The starting design is a 69-residue minibinder against a putative signal transduction protein with CBS domains from Synergistales, possibly a single domain of it.

Target: MRIADVMDRDLTALTVDSTLGEAIEVLSRHGLTGVPVVDDQLRLVGFLSEQDIVRAALPGYFEYLQDSFVIPDFGQFQNRLRRVSLERVEKYMVRKVISFQEDDSDFYVAMTLIKHNIKRAPVVLDGILAGMVNRADLLERIMCDELNGQA

Starting design: PPRDEMERYPLSDGRTLAVVPVKSSDGRPLDIVRVRLPSPGVLHLTPEVYPRLTDEAIAAMVEALERER

Modelled complex:
């Protein structure tokens, strides 16, 4: 089947003008670990994840995890997070986004997500954000379609 | 003549209806309809990719969205 026939069309996106504070709220409200970013023409221009937000608040923090005494204090982390929350998502988003075309097969998309260890990815139509696909949900839909088609 | 650029229709509650002209993979002209929420700048897509919409159809959508609020 085409990915456009199975993708999630009721989705959440940020704009380039969104702040990191708004991004955190969106991720929390929807239970997401990452969200696509669009421009004023609704074209896909980036992707922002919780890891990108943490890197913004704590540059080099993940390199410090090998040394347990470098764990930041909650008050320090809170203050840094509040400071970066006013900054634009455009500054911290990933610009090289793995995305799919609306007519890509669901099987090709599933294999590509597995190959790159990606849980969620955007689908575009003529460069415009058209939907999102979730790896686990996609695999479930593929398996259920084969089982239902045997009735 | 078909629309060449996105059209935006602000709603009274701060949402914006956007009609985005696109082409399908086989080159057919289509419209994508989206409703943008006012804050925190979140997009929600309506569930359908329509064939090219008339101005009357768009006006009816705006009217329906205004009544639902």
């Amino acid at each position: 089947m085409r990915i456009a026939d199975v993708m999630d069309r009721d989705l959440t996106a940020l704009t380039v003008d969104s702040t990191l504070g708004e991004a955190i709220e969106v991720l929390s409200r929807h239970g997401l670990t990452g969200v696509p970013v669009v421009d004023d023409q609704l074209r896909l221009v980036g992707f922002l994840s919780e890891q990108d937000i943490v890197r913004a608040a704590l540059p080099g923090y993940f390199e410090y995890l090998q040394d347990s005494f470098v764990i930041p204090d909650f008050g320090q982390f809170q203050n840094r997070l509040r400071r970066v929350s006013l900054e634009r998502v455009e500054k911290y988003m990933v610009r090289k986004v793995i995305s799919f075309q609306e007519d890509d097969s669901d099987f090709y998309v599933a294999m590509t997500l597995i190959k790159h260890n990606i849980k969620r990815a955007p689908v575009v139509l003529d460069g415009i954000l058209a939907g999102m696909v979730n790896r686990a949900d996609l695999l479930e839909r593929i398996m259920c379609d084969e089982l239902n088609g045997q009735a | 003549p078909p629309r060449d650029e996105m059209e935006r229709y602000p709603l009274s509650d701060g949402r914006t209806l956007a009609v985005v002209p696109v082409k399908s993979s086989d080159g057919r002209p289509l419209d994508i309809v989206r409703v943008r929420l006012p804050s925190p700048g979140v997009l929600h897509l309506t569930p359908e990719v329509y064939p090219r919409l008339t101005d009357e159809a768009i006006a009816a959508m705006v009217e329906a969205l205004e009544r639902e609020r």

The binder's fourth strand runs along the target's L11–A13 segment, with L43 pairing backbone to backbone with target A13. Binder V20, V22 and I32 cover a hydrophobic patch around target L125 and I128, while binder M6 and R34 rest against target L42. All structures and outcomes here are computed, and none has been measured. Each mutant is built on the baseline, the best design up to that point, and compared with it.

## Mutant 1: V22D and K23R

On the binder's second strand, V22 sits against target L125, D126 and I128, and K23 grazes L125 and D126. The mutant is predicted to bind less strongly than the baseline. No reliable pose emerges. An aspartate among hydrophobic residues and beside acidic D126 is a plausible cause, though the changes are not separated.

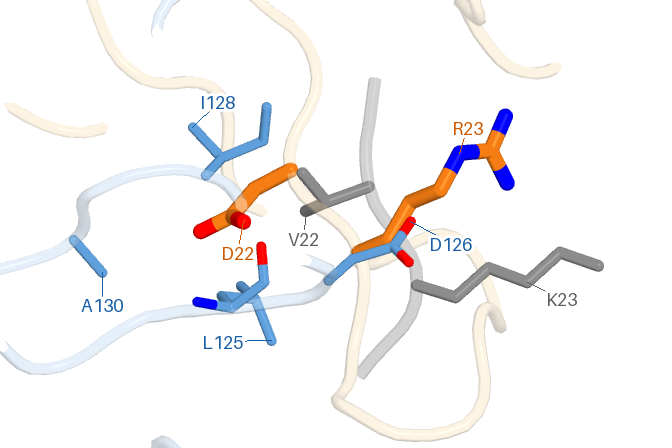
V22D and K23R laid onto the baseline's pose near target L125, D126 and I128, with old side chains gray, new ones orange and target residues blue. Throughout, dashed lines are the polar contacts of just the one model drawn; some don't hold up in repeat predictions, and the text doesn't count them.

## Mutant 2: G41D and L45K

Binder G41, in a loop, brushes target L14, T15 and S18, while L45 on the fourth strand leans on target L11. Grafting these changes onto the baseline loosens its modelled grip. The binder finds no convincing placement, and either new charge could be responsible.

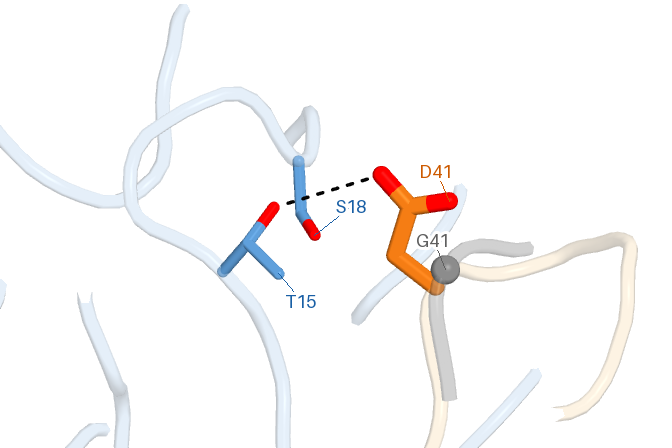
G41D beside target T15 and S18.

## Mutant 3: L45R

This change alone replaces the binder leucine that meets target L11. Predicted binding worsens, and the pose becomes uncertain. A long, charged side chain probably suits this nonpolar spot poorly, which could also explain the previous mutant.

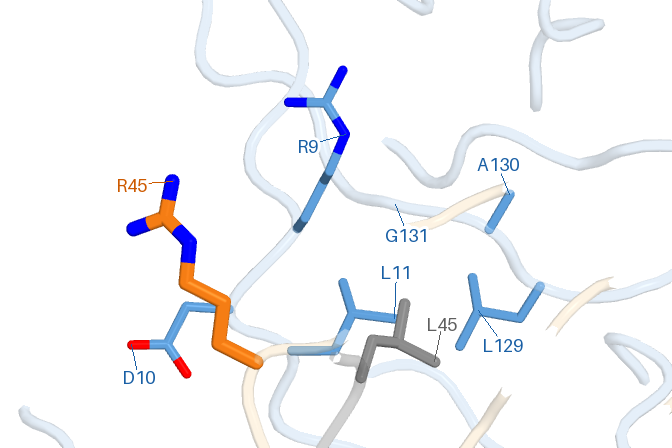
L45R near target R9, L11 and L129.

## Mutant 4: R36E and P47F

Binder R36, on the third strand, only skims target T15, and P47, on the fourth, skims target R9. The pair leaves predicted binding about unchanged. E36 lightly touches target L42. F47 pairs with the backbone of target R9 and contacts R9, L11, L129 and A130, but binder L45 loses its packing on L11. Gains and losses may cancel.

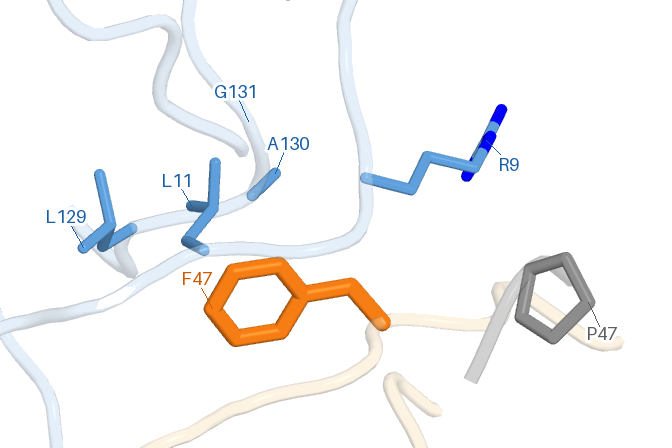
P47F near target R9, L11 and A130, with the old binder laid onto the new pose.

## Mutant 5: M6H, V42H and P47N

Binder M6 lies against target Q41 and L42, V42 against the target helix at V26, and P47 just reaches target R9. According to the model, these changes probably impair binding. No dependable pose results. Each makes a nonpolar position more polar, but none can be singled out.

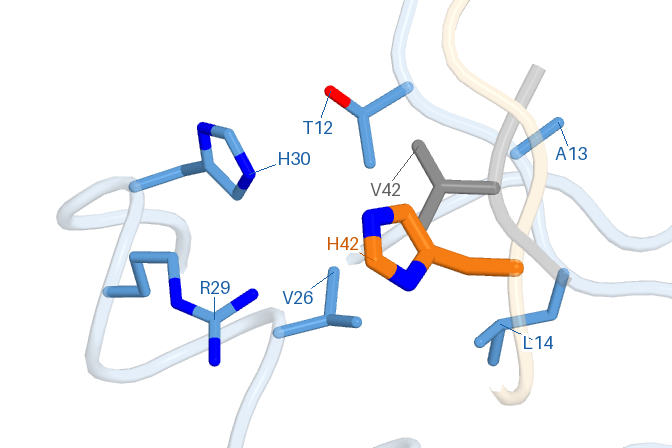
V42H near target A13, V26 and H30.

## Mutant 6: I32V and P47I

Binder I32, on the third strand, covers target L125 and I128, whereas P47 has only its glancing contact with target R9. Computed for this pair: tighter binding.

V32 keeps just a light touch on L125. I47 forms a backbone hydrogen bond with R9 and nestles against target L11 and A130. Binder T46 gains a hydrogen bond to target D10 and V49 reaches L125, although S25 stops packing against target D103. Replacing proline frees a backbone NH, which plausibly extends the strand pairing. F47 pairs too without a net gain, so side-chain shape or the accompanying change may also matter. Both changes enter the baseline.

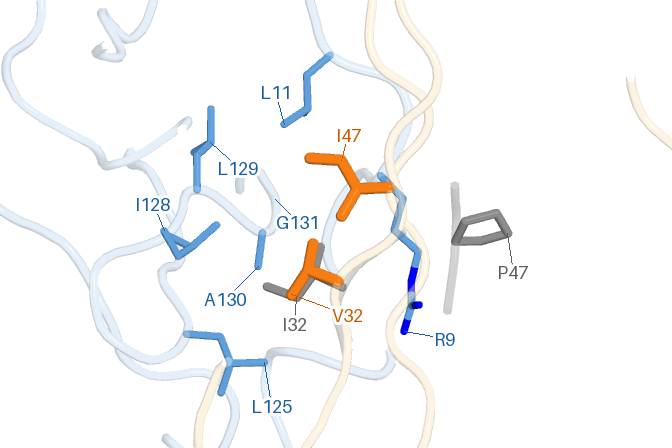
P47I and I32V near target R9, L11, L125 and I128, with the old binder laid onto the new pose.

## Mutant 7: K23R and P40G

Binder K23 now hydrogen bonds through its backbone to target D126, and loop residue P40 has no lasting target contact. In the model, this mutant seems to bind far less strongly than the baseline. Its pose is unresolved. Glycine may loosen a loop that proline holds in shape just ahead of the fourth strand, but that is an inference.

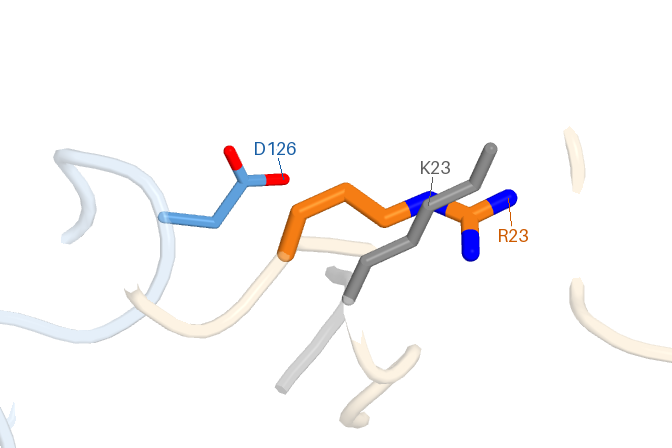
K23R beside target D126, laid onto the baseline's pose.

## Mutant 8: R34V

Binder R34, on the third strand, rests on target L42 and L129 and hydrogen bonds to their backbones. Grafting valine here greatly improves the predicted grip. V34 keeps only the packing on L42, and binder V32 now reaches target I128. A compact residue that favors strands probably lets the hydrophobic surfaces settle together, outweighing the lost hydrogen bonds. R34V is carried forward.

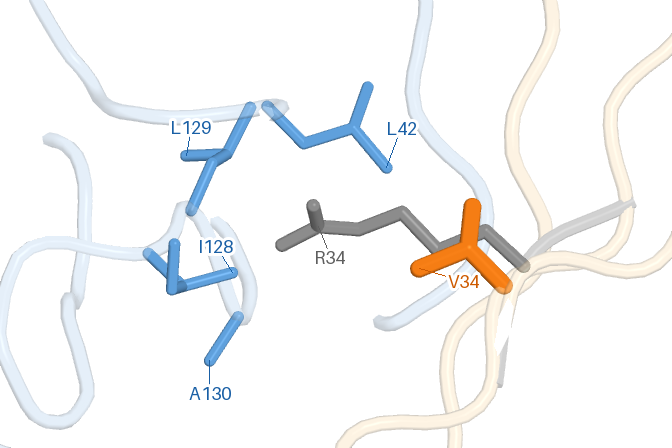
R34V among target L42, I128 and L129.

## Mutant 9: E48D

Binder E48, on the fourth strand, forms a salt bridge with target R9. Modelled binding holds with aspartate. The bridge survives, so either acid apparently reaches. The baseline keeps E48.

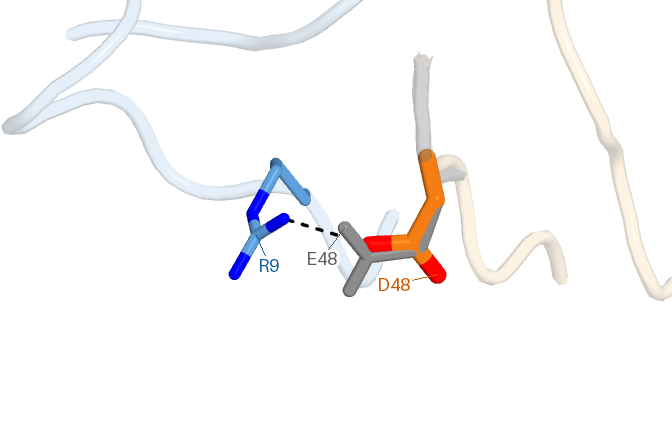
E48D beside target R9.

## Mutant 10: P2L and K23R

Binder P2 has no persistent target contact, and K23 has its backbone bond to target D126. Together the changes strengthen predicted binding. L2 stays off the interface and R23 keeps the same bond, so the contacts do not explain the gain. Both are kept, which suggests that V22D and P40G were the liabilities in the earlier K23R mutants.

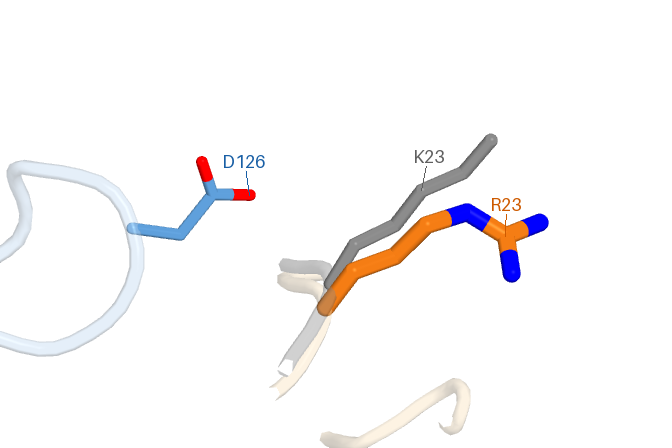
K23R next to target D126.

## Mutant 11: R23N and G41Y

Binder R23 and G41 hydrogen bond through their backbones to target D126 and S18, respectively. The model indicates that these changes probably impair binding severely.

N23 keeps its bond, but Y41 loses S18 and only grazes target A13, and the binder shifts. Binder V32 leaves target L125 and I128, and S25 loses its backbone bond to target E102. Binder T46 gains a bond to the backbone of target A130, while E48 comes close to the like-charged E102. Tyrosine may be too bulky for glycine's place, though R23N could contribute.

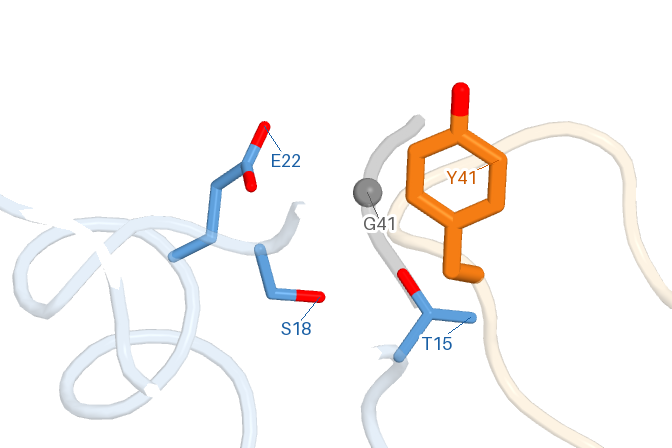
G41Y near target T15, S18 and E22.

## Mutant 12: V22I

Binder V22 fits against target L125, D126 and I128. Computed for isoleucine: weaker binding. I22 touches the same residues, but binder V32 loses its hold on L125. The extra methyl group may push the neighboring strand off the patch.

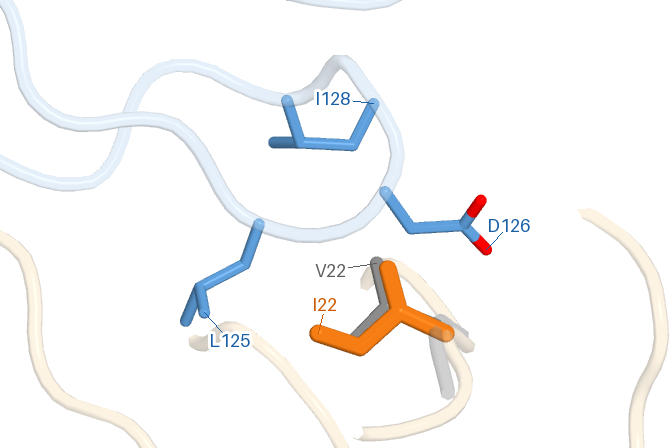
V22I against target L125, D126 and I128.

## Mutant 13: R8E, A18D and P38S

On the binder's first strand, R8 hydrogen bonds to the backbone of target D40. Binder A18 brushes target L42, and P38 has no regular contact. The mutant appears in the model to bind more strongly than the baseline. E8 gives up the hydrogen bond, D18 packs against L42, and S38 stays clear of the target. Fuller coverage of L42 may help, but no change is isolated. All three join the baseline.

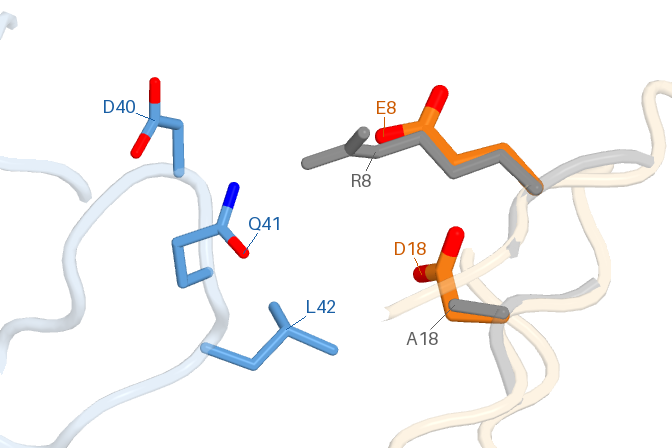
R8E and A18D near target D40, Q41 and L42.

## Mutant 14: M6Y, G41V and L45K

Binder M6 contacts target Q41 and L42, G41 bonds to target S18, and L45 pairs with the backbone of target L11. Grafting these changes onto the baseline sharply loosens its predicted grip. No credible pose remains. This fits the earlier setbacks with a side chain at 41 or a charge at 45, without apportioning blame.

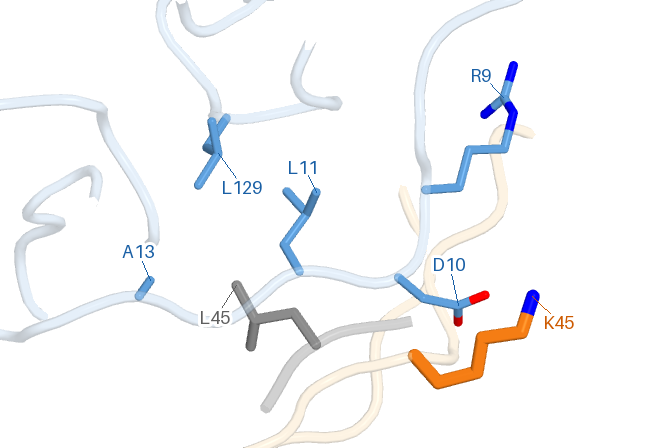
L45K near target L11 and A13, laid onto the baseline's pose.

## Mutant 15: T46S

Binder T46, on the fourth strand, hydrogen bonds to target D10. Predicted binding holds with serine. S46 makes the same bond, suggesting that the hydroxyl matters more than the methyl group. The baseline retains T46.

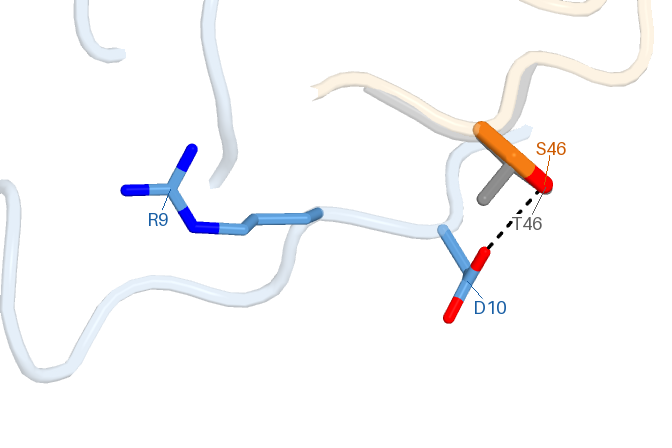
T46S beside target R9 and D10.

## Mutant 16: V34E and L43V

Binder V34 sits on target L42, while L43 pairs with the backbone of target A13 and leans on T15. The changes markedly weaken computed binding, and the model cannot place the binder with confidence. Glutamate may be a poor partner for L42, much as arginine appears to be, and the shorter V43 may also lose packing.

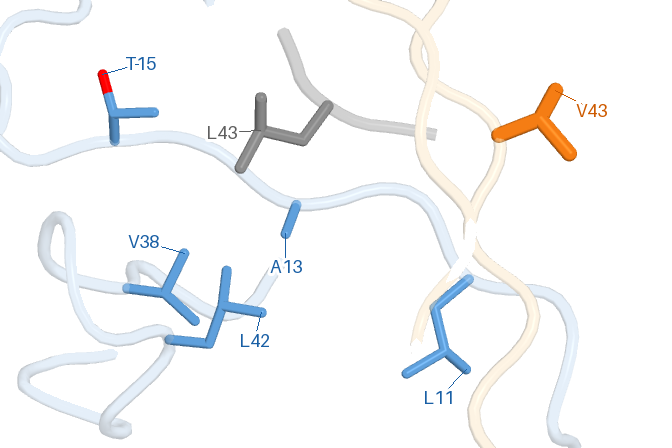
L43V near target A13, T15 and L42, laid onto the baseline's pose.

## Mutant 17: T46V and V49I

Binder T46 bonds to target D10, and V49, further along the strand, contacts target L125. The prediction is that this pair probably impairs binding. V46 has no hydroxyl and merely brushes target R9 and D10. I49 still meets L125 and binder E48 gains a salt bridge to R9, but binder V32 loses target I128. The missing hydrogen bond, crowding near L125, or both could be responsible.

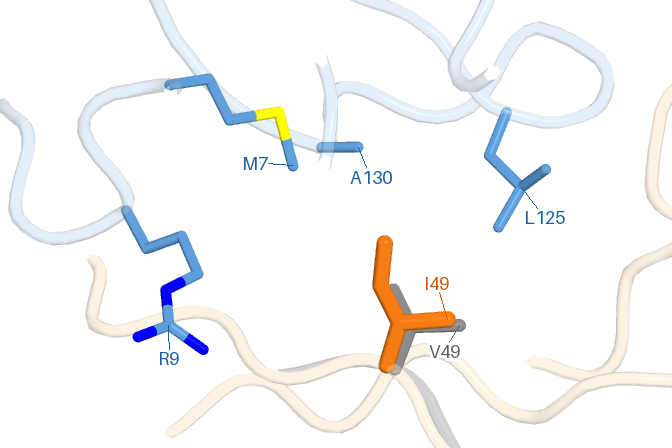
V49I near target R9, L125 and A130.

## What the target wants

The best design is mutant 13, carrying P2L, R8E, A18D, K23R, I32V, R34V, P38S and P47I. It has a confidently modelled interface and is predicted to bind far better than the start.

Final design: PLRDEMEEYPLSDGRTLDVVPVRSSDGRPLDVVVVRLSSPGVLHLTIEVYPRLTDEAIAAMVEALERER

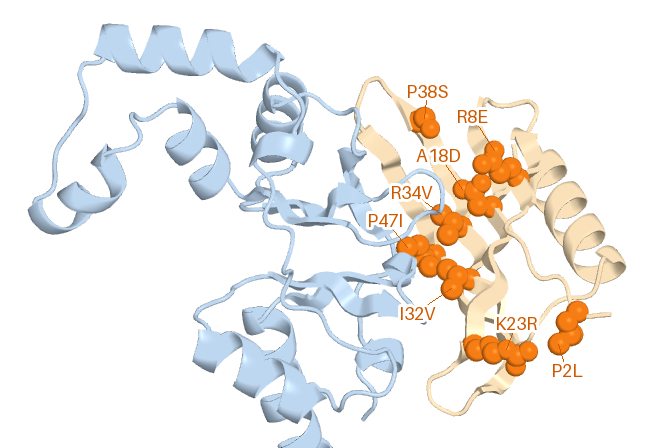
The final complex, with the target pale blue, the binder pale orange and side chains that differ from the start shown as orange spheres.

The predictions favor a binder strand that pairs with target A13, L11 and R9 through positions 43, 45 and 47. Its preferred residues are leucine at 43 and 45, isoleucine at 47 and a hydroxyl at 46 for target D10. Either acid serves at 48, near target R9.

They also favor compact hydrophobic residues over target L125 and I128, with valines at binder 20, 22, 32 and 49. Valine at 34 against target L42 gives the clearest single gain, with binder M6 and D18 also covering that leucine. Binder V42 meets target V26, and the backbones of binder 23, 25 and 41 bond to target D126, E102 and S18.

The predictions argue against a positive charge at binder 45, arginine at 34 and extra bulk at 22. On weaker evidence from combined changes, they also discourage acids at 22 and 34, polar replacements at 6 and 42, and replacing P40 or G41.